Nanobody variants against HypA

The target was the bacterial hydrogenase nickel incorporation protein HypA.

Target sequence: MHELSLLNDLFKKIETVVMDNNAERATHVTVQLGALAHISPNHLREHFDQAKPGTSAENADLEVHLTEQNHPQAQDIMLESIEVE

Starting nanobody, numbered sequentially rather than by an antibody scheme: QVQLQESGGGLVQPGGSLRLSCAASGFDFDDIIMSWVRQAPGEGREWVSSISYSGRYTYYAKSVKGRFTIARDNVKNTLYLLMDSLKSDDTAVYYCAKGLGPDSEGFTSWGQGTQVTVSS

Structure prediction before any mutation:
Amino acid sequence: MHELSLLNDLFKKIETVVMDNNAERATHVTVQLGALAHISPNHLREHFDQAKPGTSAENADLEVHLTEQNHPQAQDIMLESIEVE
Amino acid sequence: QVQLQESGGGLVQPGGSLRLSCAASGFDFDDIIMSWVRQAPGEGREWVSSISYSGRYTYYAKSVKGRFTIARDNVKNTLYLLMDSLKSDDTAVYYCAKGLGPDSEGFTSWGQGTQVTVSS
Repeated sequence: MHELSLLNDLFKKIETVVMDNNAERATHVTVQLGALAHISPNHLREHFDQAKPGTSAENADLEVHLTEQNHPQAQDIMLESIEVE
Repeated sequence: QVQLQESGGGLVQPGGSLRLSCAASGFDFDDIIMSWVRQAPGEGREWVSSISYSGRYTYYAKSVKGRFTIARDNVKNTLYLLMDSLKSDDTAVYYCAKGLGPDSEGFTSWGQGTQVTVSS
């Protein structure tokens, strides 16, 4: 439930960036995964791939960078960069 | 309170068309991916289509691609499914669902459904 809410927020941010850049879709998405997220990079990648159809990230690859950040608890996944086309 | 109310189902001949609607309330509609899912008698639920936050990006099950069109109106908080070239295999109860993903357990709410019957 918390994990799906974070993914929803991520996909909405991706769509906003793609549209703000007058692009068609994202091709590569890089995120920072916080230490308090309670999800592995592989598990996050799996959920991202399952949820991306029908979004601006449908064809995008996900790159995950772990961070040593222990605070704040409200920010578990941060969008680092997006490549668009 | 999240509320989803489907309408527009009915009895139609093969080759016919129907337009389904789903009125949504109790959440920020444009913050959520919306989907249509259907269930035929005695069968499991089958994902049909999903639409992104703005409505710009759409995805369809192979069985309906080219025949069905999903759309949303974020001013009226309404989801639509335009069904053309209907076949008997399309007979089902159609539900709108909010949440992530056609292949995930990410749907958090469902409507009560609307019956579509395509008679041979």

All structures and outcomes here were computed rather than measured, with the effect of each swap inferred from a model's assessment of the predicted interface.

The first variant, Leu100Pro in the binder's CDR3, was predicted to be strongly deleterious relative to the starting baseline. Leu100 had rested against the target's Leu7, Asn8 and Ala51, and with proline there the nanobody could not be placed reliably. Proline has less reach and restricts the backbone, so it probably fitted this largely nonpolar patch poorly. Leucine was kept.

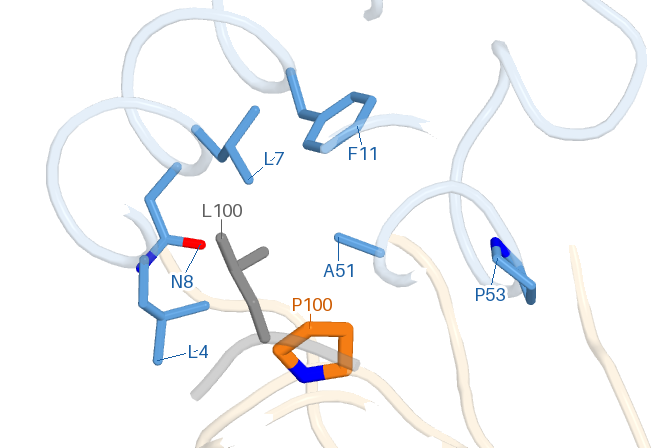
Leu100Pro, with the old side chain in gray, the new one in orange and target residues, including Leu7, Asn8 and Ala51, in blue. The close-ups each come from a single predicted structure, whose polar contacts are dashed; a bond that most other predictions lack is treated as absent in the text.

Tyr53Phe in CDR2 and Gly106Phe in CDR3 were together predicted to be beneficial. Phe53 still lay against the target's Asn8, Phe11, Lys12 and Glu15, but lacked the tyrosine's hydrogen bonds to Asn8. Where Gly106 had only grazed target Leu4, Phe106 covered the target's Leu4, His47 and Gln50. The backbone of binder Asp30 also gained a hydrogen bond to target Lys12. The added packing may have outweighed the lost bonds, though this variant alone could not separate the swaps. Both entered the baseline.

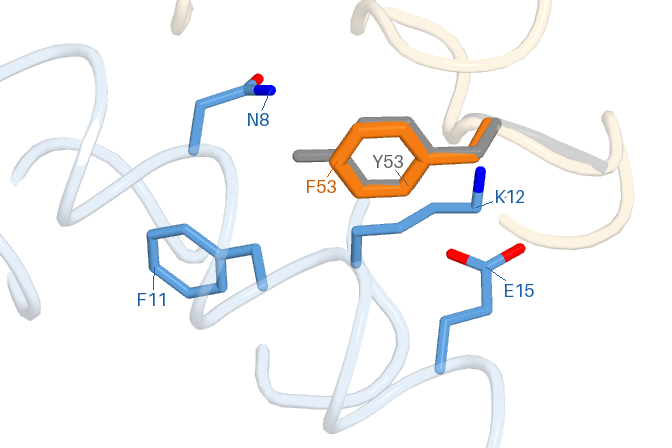
Tyr53Phe beside the target's Asn8, Phe11, Lys12 and Glu15.

Combining Phe53Met with Tyr59Asp, both in CDR2, was predicted to be highly deleterious. Methionine kept most of the ring's partners but lost target Glu15. Tyr59 had lain on the target's loop at Pro53 and Gly54, whereas Asp59 touched only Pro53 and brought a negative charge near target Glu58. Binder Leu100 also lost the contact it had by then with target Phe11. Poorer packing and charge repulsion could each have contributed, and neither swap was kept.

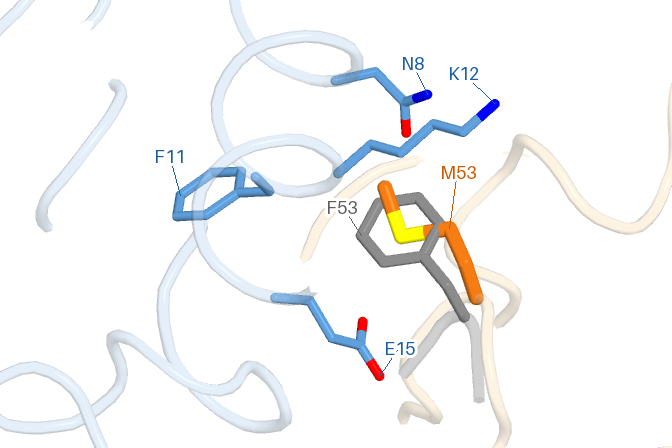
Phe53Met with target residues Asn8, Phe11, Lys12 and Glu15.

For Phe53Leu alone, the prediction was strongly deleterious. The phenylalanine had stretched along the target helix from Asn8 to Glu15, and the leucine variant gave no dependable model of the complex. Hydrophobicity was apparently not enough at a site that seemed to suit a broad, flat ring. The baseline was unchanged.

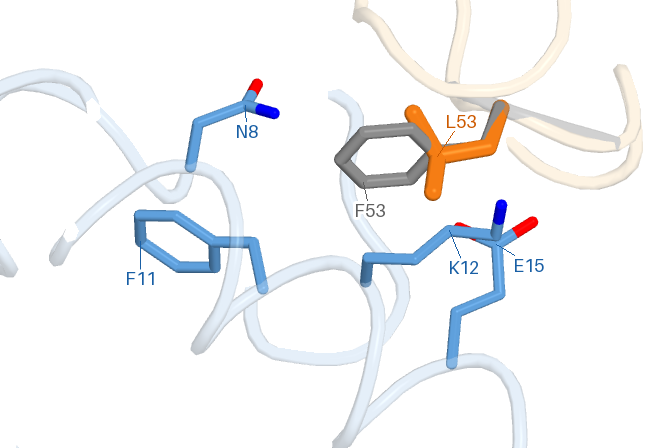
Phe53Leu, overlaid on the baseline pose, near the target's Asn8, Phe11, Lys12 and Glu15.

A variant carrying Tyr59Phe, Phe106Ser and Phe107Val was predicted to be severely deleterious and was dropped. Its position on the target was too uncertain for new contacts to be read. A small polar serine would be unlikely to replace the packing of Phe106 on the target's Leu4, His47 and Gln50. However, binder position 59 also lost its hydroxyl, and Phe107, which had no consistent target contact, may have supported CDR3.

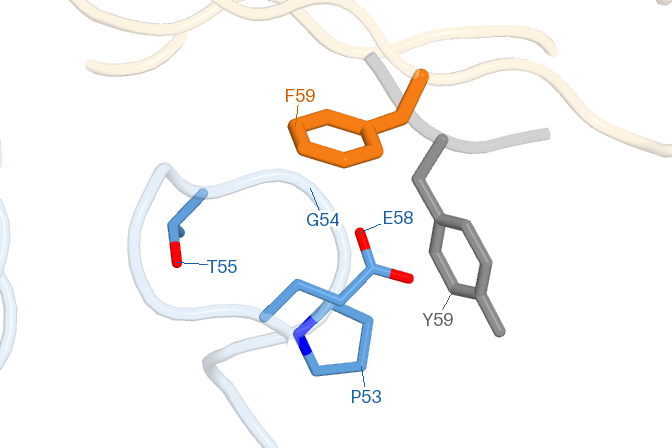
Tyr59Phe beside the target's Pro53, Gly54, Thr55 and Glu58.

Tyr59Phe, Leu100Pro and Phe107Ile together had a large deleterious effect in the prediction. Phe59 stayed on the target's Pro53 and Gly54 and added Glu58, while binder position 107 still had no regular partner. Pro100 held only target Ala51, giving up Leu7, Asn8 and Phe11. Since Leu100Pro had been damaging alone, it was the likeliest cause. None of these swaps went forward.

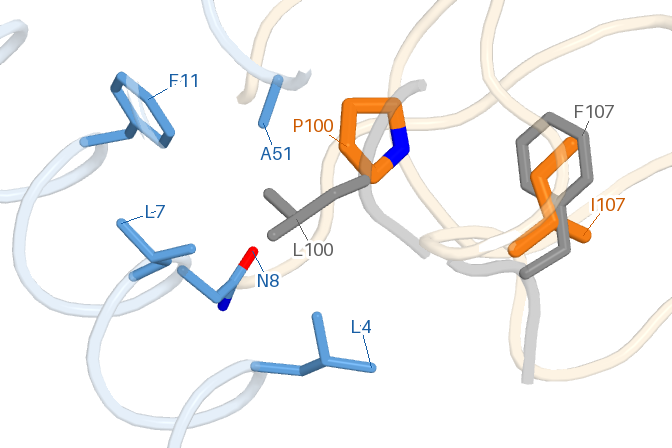
Leu100Pro and Phe107Ile with the target's Leu4, Leu7, Asn8, Phe11 and Ala51.

The CDR2 swap Tyr57Asn was predicted to be strongly deleterious. Tyr57 had spanned the target's Glu15, Glu24, Arg25, Thr55 and Ser56 and hydrogen bonded to the Glu24 backbone. Asparagine made new hydrogen bonds to target Ser56, but its packing shrank to Thr55 and Ser56. Local polar bonds seemed a poor substitute for a side chain long enough to bridge helix, strand and loop, and tyrosine stayed.

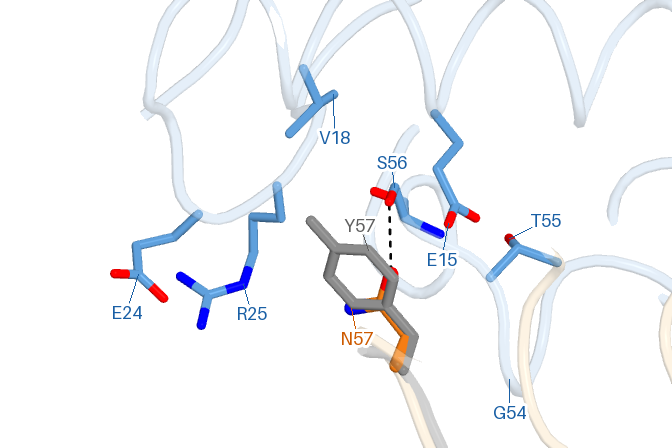
Tyr57Asn among target residues including Glu15, Glu24, Arg25, Thr55 and Ser56.

In CDR3, Pro102Glu was predicted to be highly deleterious and was not retained. Both side chains touched target Pro53. Elsewhere, binder Asp30 lost its backbone hydrogen bond to target Lys12, while binder Phe53 gained one to target Glu15. These contacts did not explain so large an effect, though proline's rigidity may have helped shape the loop.

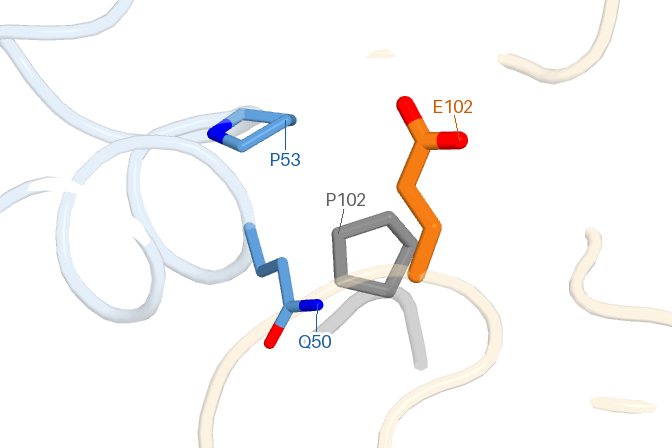
Pro102Glu next to the target's Gln50 and Pro53.

With Ile33Ser in CDR1, the predicted effect was severely deleterious. Ile33 had only brushed the target's Asn8 and Thr55, yet the serine variant found no convincing placement. Direct contacts offered little explanation, and the isoleucine may instead have braced the neighbouring binding loops. It remained in the baseline.

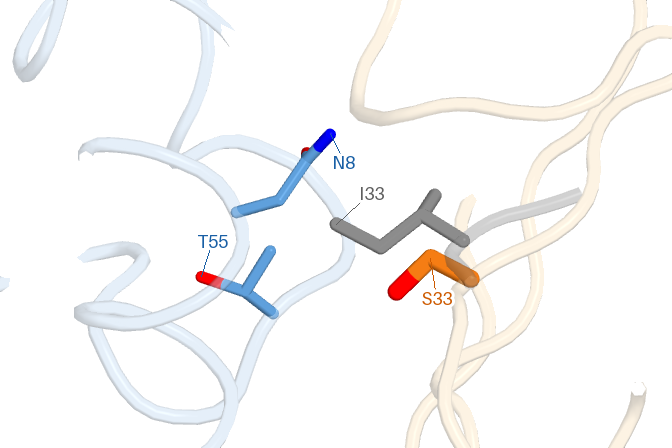
Ile33Ser with the target's Asn8 and Thr55.

The CDR2 pair Ser52Tyr and Gly55Ala was predicted to be strongly deleterious. Ser52 had hydrogen bonded to target Glu15, which Gly55 only just reached, and the variant yielded no trustworthy complex. Tyrosine might have crowded the site, or alanine might have strained a turn suited to glycine. Both swaps were discarded.

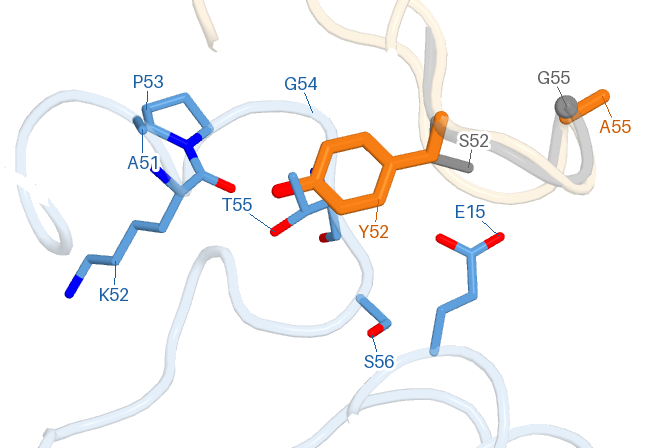
Ser52Tyr and Gly55Ala, overlaid on the baseline pose, with target residues including Glu15, Thr55 and Ser56.

Made together, Ile32Tyr, Tyr59Phe and Gly101Ala were predicted to be highly deleterious. Tyr32 and Ala101 turned marginal contacts into packing on the target's Asn8 and Ala51, respectively, and Phe59 shifted from the target's Pro53 and Gly54 to Gly54 and Thr55. Binder Tyr57 lost its hydrogen bond to the target's Glu24 backbone, as did binder Asp30 its bond to target Lys12. The added packing may have come at the cost of a shifted interface, but no single swap could be blamed. The baseline stood.

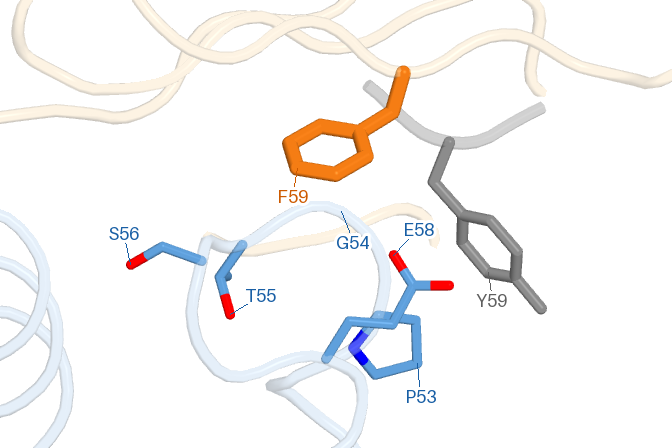
Tyr59Phe near the target's Pro53, Gly54, Thr55, Ser56 and Glu58.

Tyr57Glu with Phe106Leu was predicted to be severely deleterious and was set aside. The model could not settle on a bound arrangement. Glutamate put a negative charge where Tyr57 had lain against the target's Glu15 and Glu24, and leucine offered less surface to the target's Leu4, His47 and Gln50. Either change could have been responsible.

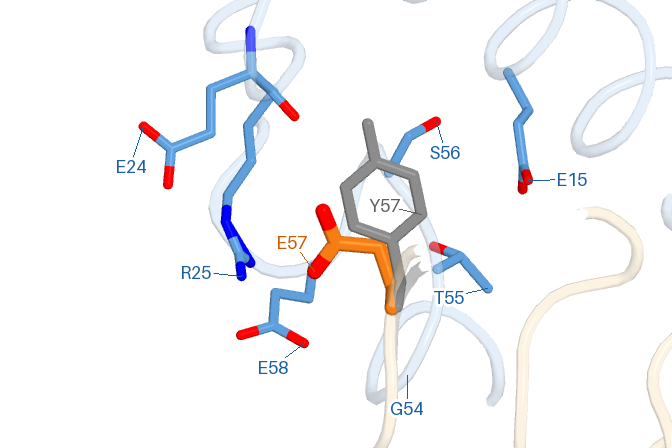
Tyr57Glu, overlaid on the baseline pose, among target residues including Glu15, Glu24, Arg25 and Ser56.

The prediction for Leu100Tyr was strongly deleterious. Tyrosine kept the target's Asn8 and Ala51 and added a hydrogen bond to the backbone of target Leu4, but it lost the nonpolar Leu7 and Phe11. Taken with the proline result, this suggested that the patch between the target's helices suited leucine's particular size and shape. Leu100 was retained.

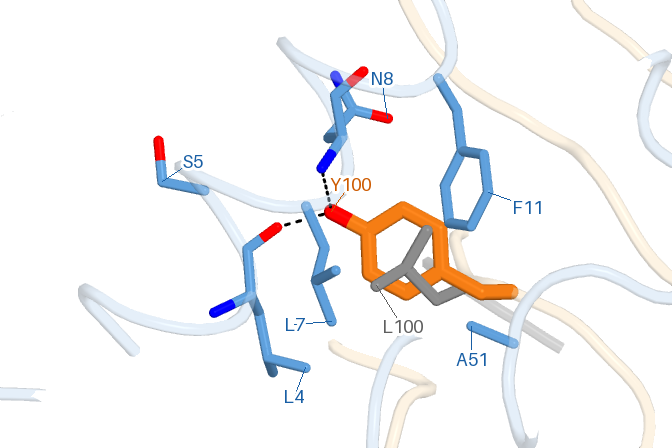
Leu100Tyr with target residues including Leu4, Leu7, Asn8, Phe11 and Ala51.

Phe53Tyr, a return to the starting residue, was predicted to be beneficial and joined the baseline. The ring kept its contacts with the target's Asn8, Phe11, Lys12 and Glu15, and the hydrogen bonds to the side chain and backbone of Asn8 came back, probably explaining the gain. The baseline now differed from the start only by Gly106Phe, so the benefit of the earlier pair could be assigned to that swap.

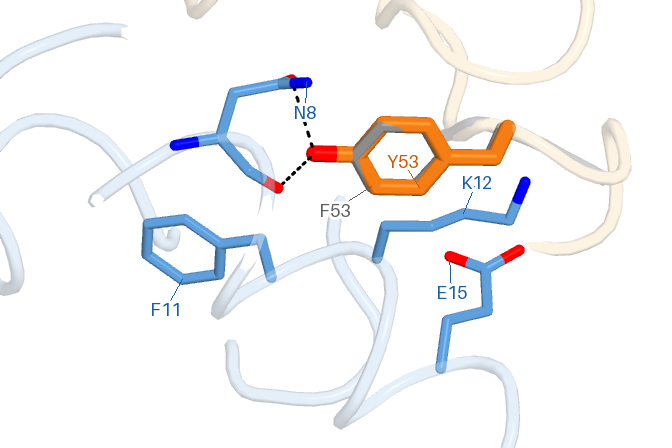
Phe53Tyr beside the target's Asn8, Phe11, Lys12 and Glu15.

Ile32Phe in CDR1, with Asp103Pro and Ser104Leu in CDR3, was predicted to be beneficial. Phe32 settled against target Asn8 and Pro103 against target Gln50, where the old residues had made only glancing contact. Position 104 of the binder had no lasting target contact before or after, and binder Pro102 came away from target Pro53. Closer packing or a stiffer CDR3 could have helped, but the contributions were not separated. All three swaps were carried forward.

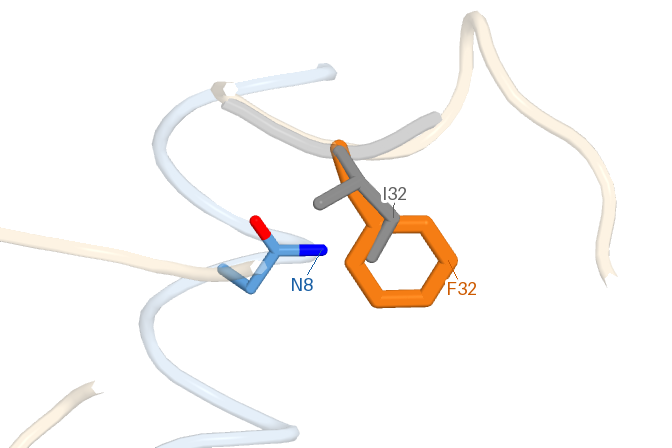
Ile32Phe next to the target's Asn8.

The combination of Ser52Glu, Arg56His and Pro103Ala was predicted to be deleterious. Glu52 gained hydrogen bonds to target Ser56, but replaced the serine's bond to target Glu15 with a nearby like charge. His56 stayed on target Met19 without the arginine's hydrogen bond to the backbone of target Ala23, and Ala103 no longer held target Gln50. Binder Tyr57 traded its bond to the target's Glu24 backbone for one to the Met19 backbone. Repulsion and lost contacts were both plausible causes, and the baseline was kept.

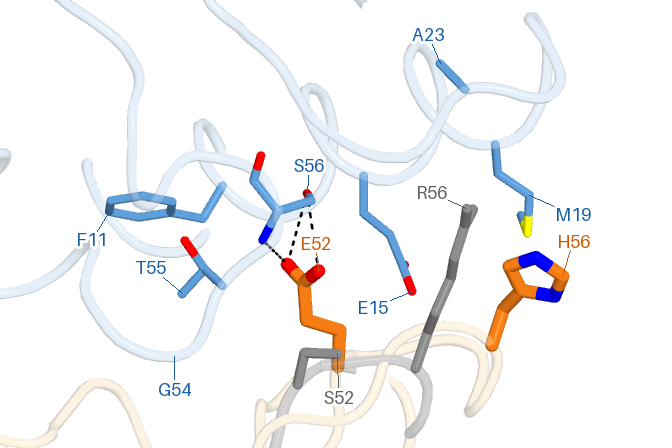
Ser52Glu and Arg56His with target residues including Glu15, Met19, Ala23 and Ser56.

The best design overall carried Ile32Phe, Asp103Pro, Ser104Leu and Gly106Phe. Together these were predicted to be strongly beneficial relative to the start, and the interface was modelled with confidence.

Final sequence: QVQLQESGGGLVQPGGSLRLSCAASGFDFDDFIMSWVRQAPGEGREWVSSISYSGRYTYYAKSVKGRFTIARDNVKNTLYLLMDSLKSDDTAVYYCAKGLGPPLEFFTSWGQGTQVTVSS

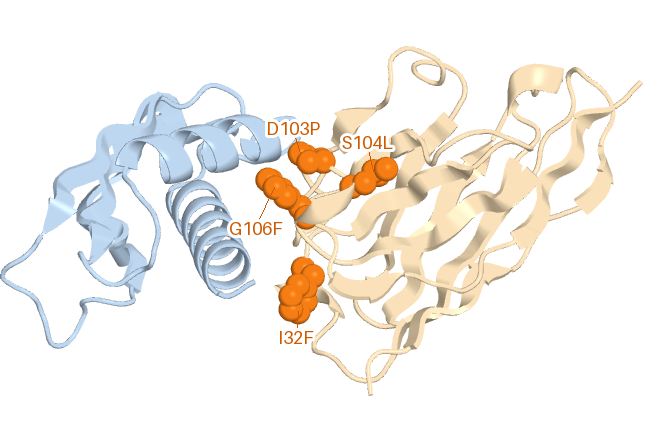
The whole final complex, with the target in pale blue, the binder in pale orange and the side chains that differ from the start as orange spheres.

Against HypA, the predictions favored an interface carried by binder positions 53, 57, 100 and 106. Position 53 did best with tyrosine, whose ring lay along the target helix and whose hydroxyl could bond to target Asn8. Position 57 favored a tyrosine reaching from target Glu15 to the Glu24 backbone and the Thr55 and Ser56 loop. Position 100 favored leucine against the target's Leu7, Phe11 and Ala51, and position 106 favored phenylalanine over the target's Leu4, His47 and Gln50. Around these, the best design kept Ser52 and Ser54 as small hydrogen bond donors to target Glu15, and Asp31 in a salt bridge with target Lys12. The binder's Phe32, Pro103 and Leu104 were supported only as a group.

The predictions disfavored giving up the rings at binder positions 53 and 57, and putting proline or tyrosine at 100. They also disfavored the polar swaps tried at binder Ile33 and Pro102, although those residues touched the target little. Acidic side chains near the target's Glu15, Glu24 or Glu58 looked unfavorable, though each was tried only alongside other swaps. At binder positions 57 and 100, new hydrogen bonds did not make up for lost packing in the models.